Engineer: The target is an asparagine synthetase domain-containing protein from Geovibrionaceae, possibly just one domain of it: METYFNKFDKVFVALSGGADSAAVLMMAVEYLGADRVTAFTCTGSHVFGHEIETAKEISAKLGVKHVCMVVDMPEQFYENAPDRCYHCKKATLAKIVEMAKGDTIFDGTNIDDDPRNRPGFRALQETGIISPLRDLGLGKSFTLDKVKPLDIDFHDESCKATRLTLPIDEERMDRVERVESLLRDRFRGLRYRLDDNRIEFKKPVRLSASDFENIVNAVGMIS

The starting binder is a nanobody: EVQLVESGGGLVQAGGSLRLSCAASGFSVGDNDMGWYRQAPGKQRVVVASIFSDGSTLYANSVKGRFTISRDNAKNTVYLQMNSLKPEDTAVYYCARFLLTGYSIFVSWGQGTQVTVSS

The predicted pose of the binder on its target:
């Protein structure tokens, strides 16, 4: 650990609201000190607000400078092409590289991530970004243990666009966020499939009359 | 194809009555949870009444005792009997259908029918 991090002076950490990037940020602070670490979070209309709030909470608890930047998504993202995630990741990484101005950039990739199954890995390989968890042979079990002292409820969230099958736009992404935010406390991990006007549950559910009322009121706001 | 067609709206004096109809196709109303919703100008769409596949019903507090939801499975139609109408009942009324299947619930809407209650 210490020998690995001693090679670096000033670093940027690509911080999402997820546990892996939080673990990397914790390690960077532990071995380099908070004054040598900057957390960078890219946001936009495609990112759930609660993910950004989580990223802010992580940085605050660790005493790290945190920069949030809006990143405009390319046309290929809005076309909902099969490689949408690659284009999203590429635009995000390009912004971080620009902001780092030659300083080292860490991301949260771990050894359990399979590069063949993740379009975003191609974008990552096209940059000089360093993945400390993968380099150190550390997986998901390590990151879950490492982040426990933060006492943060990490969500398994992907971007709003994953809920859409038609061309992507801000109004439709906002609708997804509004509906899911009204129902998330009752149905953790739900997804609103706007094009089918359906709620997809993470596991089988038994709905009460109150649940039906809440679902219809949330969805009916969209018309 | 699922379709819901509302009818029976119109202009009525306060204290009067209307009966709304929702003709359904592409599914059986008796096998689905159904409901009536309304949207007043400048406001959100809110629940009025529901009839579940088991026949049980639910009413918004503002309409209890005045409105009755019912269905006729042979005609594949859901009704809303609206009595003792008030100006605050003025809205577009929508029929809705819910299907719970596996890990999902689907929601379908009709186009709505206007109800206007004059004072």
């Amino acid at each position: 650990m210490e020998t690995y991090f001693n090679k670096f002076d000033k670093v940027f950490v690509a911080l999402s609201g997820g546990a892996d990037s939080a673990a990397v940020l914790m390690m960077a602070v532990e071995y380099l000190g908070a004054d040598r670490v900057t957390a960078f979070t890219c946001t936009g209309s495609h990112v759930f607000g609660h993910e950004i709030e989580t990223a802010k909470e992580i940085s605050a608890k660790l005493g790290v400078k945190h920069v949030c930047m809006v990143v405009d998504m390319p046309e290929q993202f809005y076309e909902n092409a099969p490689d949408r995630c690659y284009h999203c990741k590429k635009a995000t990484l390009a912004k971080i590289v620009e902001m780092a101005k030659g300083d080292t950039i860490f991301d949260g990739t771990n050894i359990d991530d399979d590069p063949r199954n993740r379009p975003g890995f191609r974008a990552l390989q096209e940059t000089g970004i360093i993945s400390p968890l993968r380099d150190l042979g550390l997986g998901k079990s390590f990151t879950l243990d490492k982040v426990k002292p933060l006492d943060i409820d990490f969500h398994d969230e992907s971007c709003k666009a994953t809920r859409l099958t038609l061309p992507i736009d801000e109004e439709r992404m906002d609708r997804v966020e509004r509906v899911e935010s009204l129902l998330r406390d009752r149905f953790r991990g739900l997804r609103y499939r706007l094009d089918d006007n359906r709620i997809e549950f993470k596991k089988p559910v038994r709905l009460s009359a109150s649940d039906f009322e809440n679902i219809v009121n949330a969805v009916g706001m969209i018309s | 194809e699922v379709q819901l067609v509302e009818s029976g709206g119109g202009l009525v004096q306060a204290g009067g009555s209307l009966r709304l109809s929702c003709a359904a196709s592409g599914f059986s109303v008796g096998d689905n949870d159904m409901g009536w919703y309304r949207q007043a100008p400048g406001k959100q769409r809110v629940v009025v009444a529901s009839i579940f596949s088991d026949g049980s019903t639910l009413y918004a507090n503002s309409v209890k005792g005045r409105f009755t939801i019912s269905r006729d499975n042979a005609k594949n139609t859901v009704y809303l009997q609206m009595n003792s109408l008030k100006p605050e009942d003025t809205a577009v009324y929508y029929c809705a259908r819910f299907l719970l299947t596996g890990y999902s619930i689907f929601v379908s809407w009709g186009q709505g029918t206007q109800v206007t209650v004059s004072s």

Where do they meet?

Analyst: Near the target's C-terminus, on the strand N197 to E200, the following loop, and a helix carrying F212, I215, V216 and V219. Numbering is sequential along each chain, with no antibody scheme, so every residue here above 119 is the target's.

In the binder's CDR3 loop, Y103, I105 and V107 form backbone hydrogen bonds with target F201, I199 and N197, respectively. Binder F98 and framework residues Y37 and W109 rest against the helix. All structures and binding changes here are computed predictions, not observations.

Engineer: Each trial is compared with the parent, the best design so far. True or false: V107H would favor binding.

Analyst: False; it is predicted to disfavor binding heavily. The parent's V107 hydrogen-bonds through its backbone to target N197, whereas the histidine variant has no reliable placement on the target. A larger, polar ring may not fit between strand and helix.

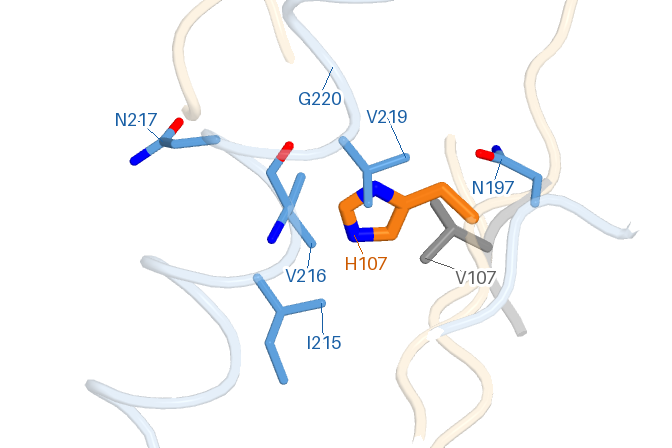
V107H overlaid on the parent's pose near target N197, V216 and V219, with the old side chain gray, the new one orange and target residues blue. Throughout, dashed lines are the polar contacts of just the one model drawn; the text goes by what most predictions agree on, which may be fewer bonds.

Engineer: Will G102P/F106A let the binder engage the target more strongly?

Analyst: Yes, more strongly in the prediction, and this becomes the parent. Binder G102 has no consistent contact, but P102 makes a backbone hydrogen bond with target V205. A106 still touches target R198, as the phenylalanine does, although binder S104 loses its hydrogen bond to that arginine. Proline may hold CDR3 in a shape suited to the target's loop, but the trial cannot divide credit between the mutations.

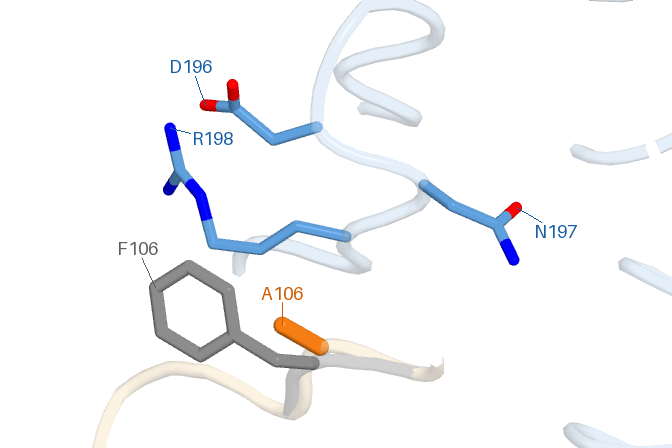
F106A beside target D196, N197 and R198.

Engineer: Does Y103I compromise binding?

Analyst: No, predicted binding is about level with the parent, which stays. Isoleucine keeps the backbone bond to target F201 and the contact with P204, giving up tyrosine's contact with K203. That suggests the aromatic ring is dispensable here.

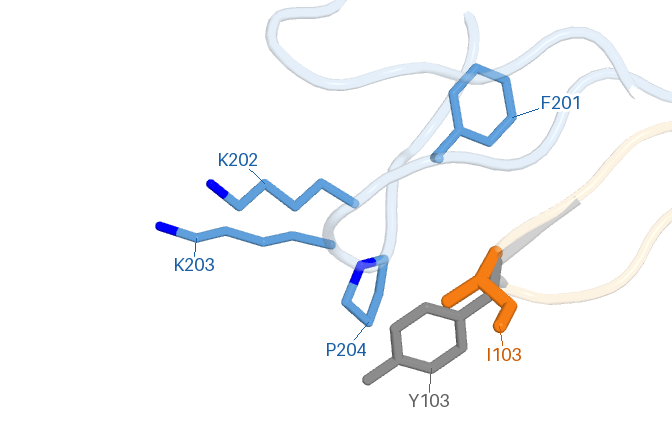
Y103I beside target F201, K203 and P204.

Engineer: True or false: Y103I/S104N/A106E would favor binding.

Analyst: False; computed binding is far weaker. In the parent, Y103 lies along the target's loop while S104 and A106 touch target R198. The variant cannot be placed with confidence. Since Y103I alone is tolerated, suspicion falls on the other mutations or the combination. Putting glutamate near an arginine does not guarantee a useful salt bridge.

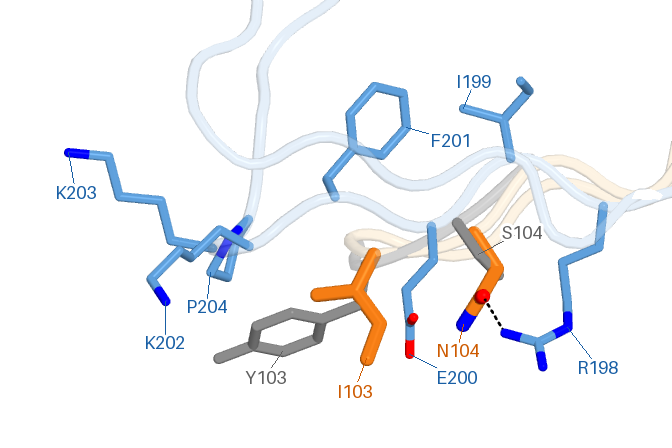
Y103I and S104N along target R198 to P204.

Engineer: Will V107K strengthen the binder's hold?

Analyst: No, it is expected to weaken it greatly. In this parent, V107 bonds to target N197 and also nestles against V219. With lysine, no dependable bound arrangement emerges. A long, charged side chain probably suits that nonpolar neighbor poorly.

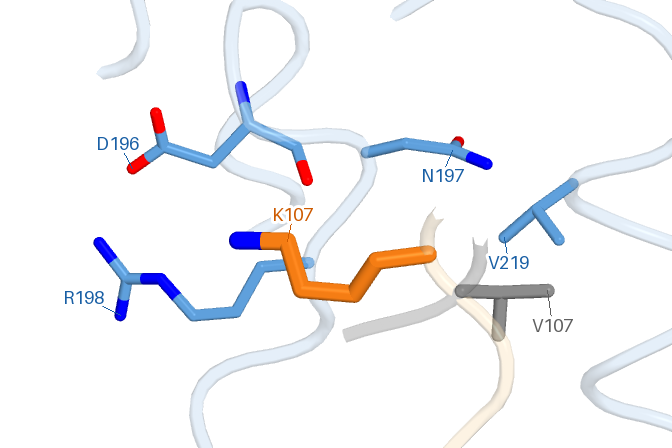
V107K overlaid on the parent's pose near target N197, R198 and V219.

Engineer: Does I105L compromise binding?

Analyst: No, it's a predicted improvement, and it is carried forward. Leucine keeps the backbone bond with target I199 and the packing against F212 and I215, while losing isoleucine's packing against I199 and F201. The contacts alone don't explain the gain. Moving the branch point away from the backbone may give a more comfortable fit against the helix.

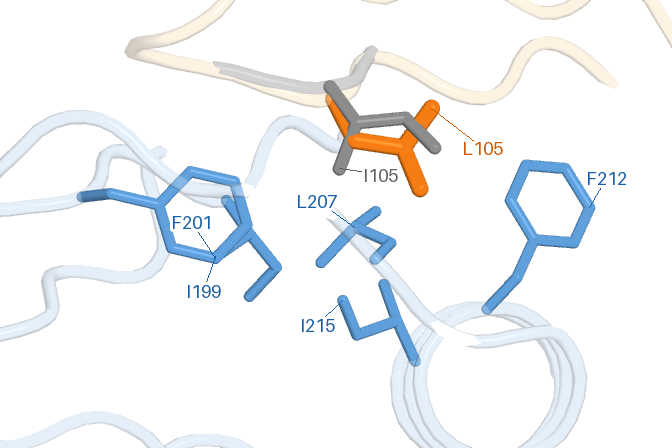
I105L among target I199, F201, F212 and I215.

Engineer: True or false: S28T/F98Y/A106G would favor binding.

Analyst: True, as modelled, and all three join the parent. Binder position 28, in CDR1, has no lasting contact either way. Y98 covers target F212 and V216 as the phenylalanine does, while G106 only grazes N197 and R198, where alanine rests on R198.

The framework contacts also change. Binder Y37 gains a hydrogen bond to the backbone of target V216, Q44 meets M221, and R45 meets G220, though W109 leaves V216. The binder may be settling differently against the helix, but no single mutation can be credited.

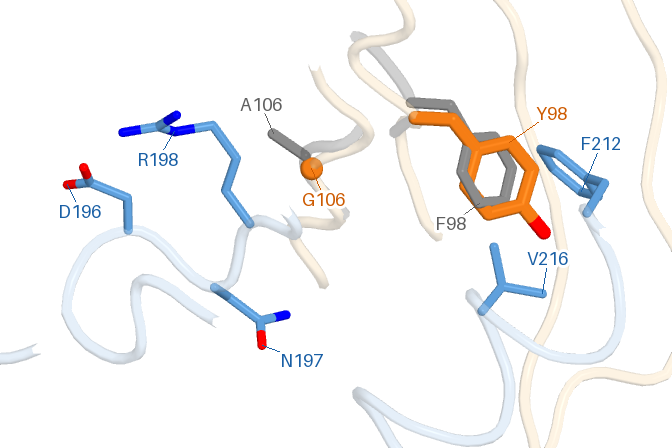
F98Y and A106G with target N197, R198, F212 and V216.

Engineer: Will F52Y let the binder engage more strongly?

Analyst: No, less strongly by prediction, so F52 stays. Either ring at this CDR2 position lies against target F212. With tyrosine, however, binder L58 loses contact with target A209, and L105 with V216. Accommodating the added hydroxyl may nudge the binder along this nonpolar surface.

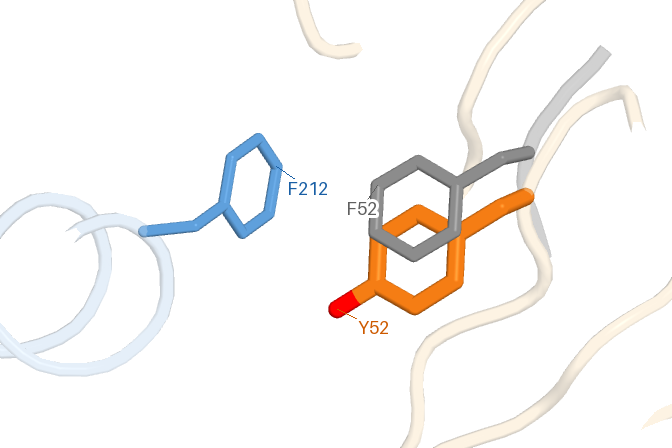
F52Y beside target F212.

Engineer: Does L105Y/G106Q compromise binding?

Analyst: Yes, severely, according to the prediction. The parent's L105 fits against target F212, I215 and V216, with G106 skimming the strand, but the variant finds no convincing position. Both mutations add bulk and polarity, so either could disturb the close approach of CDR3.

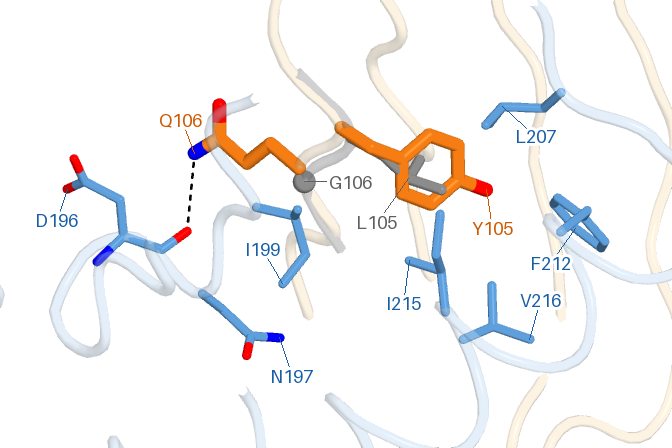
L105Y/G106Q near target N197, I199, F212, I215 and V216.

Engineer: True or false: Y103F/V107A would favor binding.

Analyst: False; it is expected to disfavor binding. F103 retains tyrosine's contacts with target F201, K203 and P204. A107 keeps the backbone bonding to N197 but loses valine's packing against V216 and V219, and binder S104 comes away from R198. Lost hydrophobic contact at 107 is the likelier cause, though it isn't isolated.

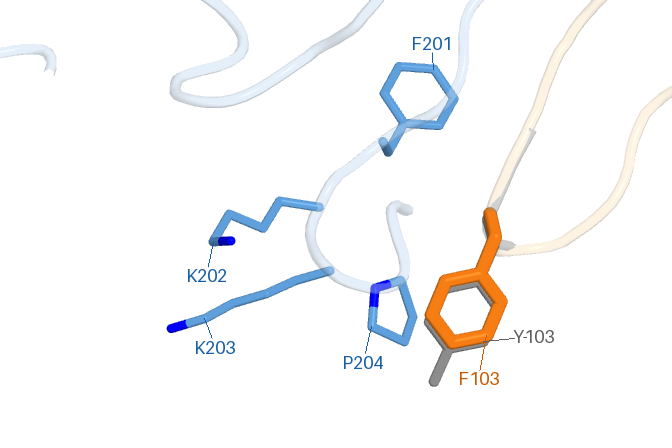
Y103F beside target F201, K203 and P204.

Engineer: Will L105N make the binder hold more tightly?

Analyst: No, predicted binding is much weaker. Leucine bonds to target I199 and packs against the helix, whereas the asparagine variant has no trustworthy bound structure. The side chains are similar in size, which points to polarity: an amide is costly to bury among nonpolar groups.

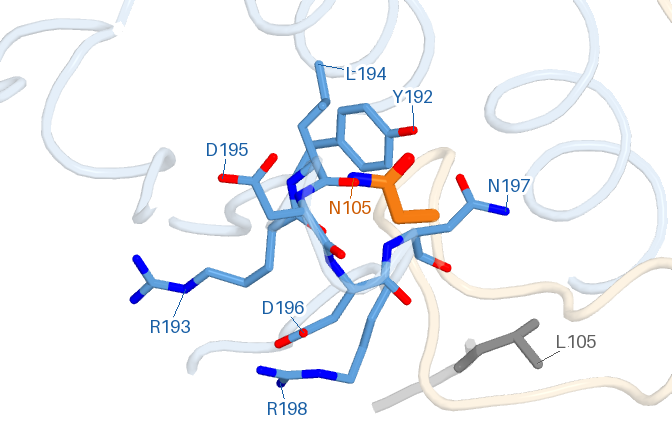
L105N overlaid on the parent's pose, with target Y192 to R198.

Engineer: Does P102G/S104H compromise binding?

Analyst: Yes, the computed loss is large. Glycine gives up proline's backbone bond with target V205 and only brushes P204, and binder L105 loses V216. Yet H104 adds a hydrogen bond to R198 and contact with E200, where serine simply touches R198, and Y103 reaches K202. A looser loop may outweigh those additions, although histidine could itself be harmful.

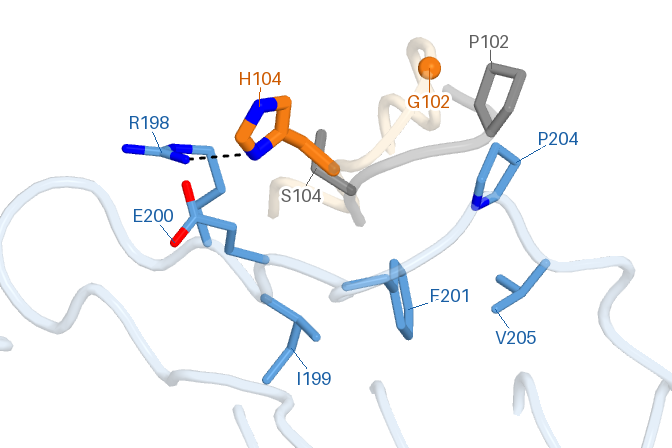
P102G/S104H with target R198, E200, P204 and V205.

Engineer: True or false: Y59R/L105F/V107L would favor binding.

Analyst: False; modelled binding falls sharply. In CDR2, R59 loses tyrosine's faint contact with target E213. F105 and L107 keep their backbone bonds, with F105 adding contact with F201 and L107 losing V216. Elsewhere, binder Y37 gains target G220 and L100 gains L207, but R45 loses its packing against G220, L58 leaves A209, and V47 loses its hydrogen bond to N217. The larger CDR3 side chains may shift the whole interface, though the arginine could contribute.

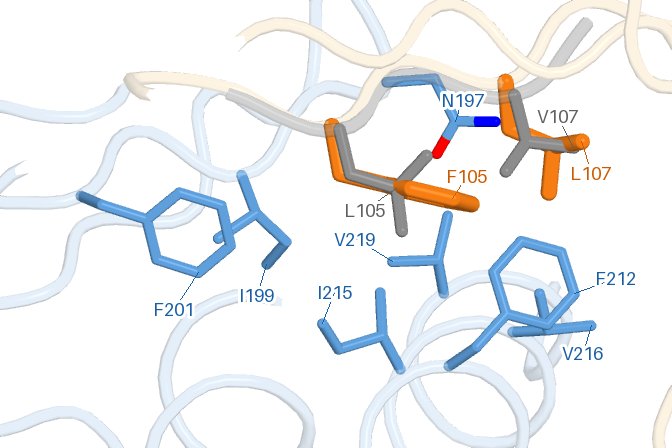
L105F and V107L among target N197, F201, F212, V216 and V219.

Engineer: Will S104Y/L105M let the binder engage more strongly?

Analyst: No, far less strongly in the prediction. Y104 extends serine's contact with target R198 to E200, and M105 keeps leucine's contacts while adding F201. Meanwhile binder Y103 loses K203 and W109 loses N197. These changes don't readily explain so large a drop; bulk at 104 or methionine's flexibility may be responsible.

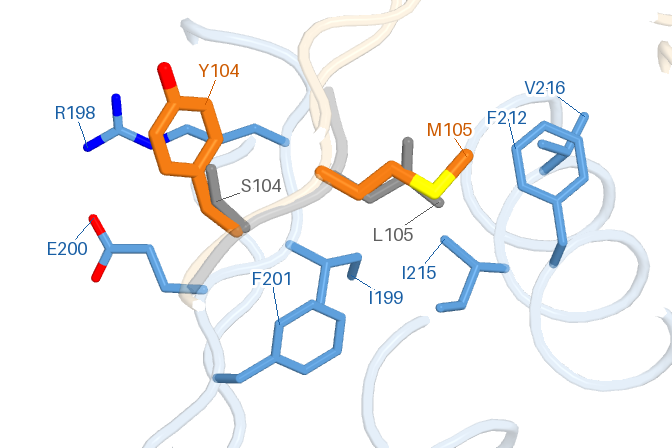
S104Y/L105M with target R198, E200, F201, F212 and I215.

Engineer: Which design ranks highest overall?

Analyst: The one carrying S28T/F98Y/G102P/I105L/F106G, predicted to bind far better than the start, with a confidently modelled interface: EVQLVESGGGLVQAGGSLRLSCAASGFTVGDNDMGWYRQAPGKQRVVVASIFSDGSTLYANSVKGRFTISRDNAKNTVYLQMNSLKPEDTAVYYCARYLLTPYSLGVSWGQGTQVTVSS

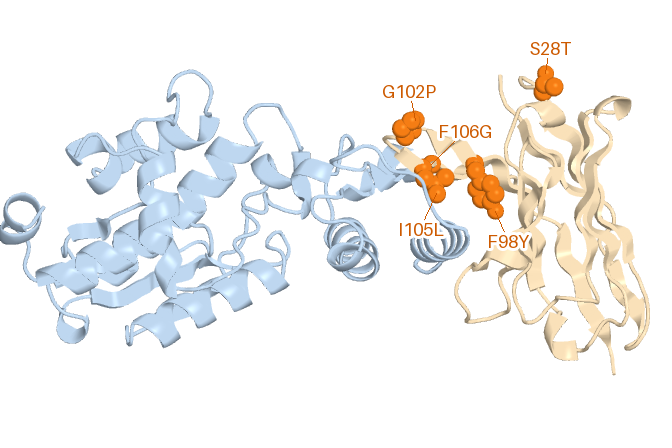
The whole final complex, with the target pale blue, the binder pale orange and side chains that differ from the start as orange spheres.

Engineer: What does this target want from a binder?

Analyst: The predictions favor a CDR3 whose backbone pairs with the target's strand and loop, joining binder positions 102, 103, 105 and 107 to V205, F201, I199 and N197. They favor modest aliphatic side chains facing the helix: leucine at 105 against F212, I215 and V216, and valine at 107 against V216 and V219. Binder F52 and Y98 add aromatic cover over target F212, while framework Y37, Q44, R45, V47 and W109 hold the stretch from V216 to I222.

Position 103 accepts tyrosine or isoleucine. Proline at 102 and small residues at 104 and 106 accompany the best predicted binding, although none is varied alone. The predictions argue against polar or charged side chains at 105 and 107 and a hydroxyl on the ring at 52. With less certainty about the cause, they also disfavor combinations that enlarge 104 or 105 or resize 107, even when new contacts appear.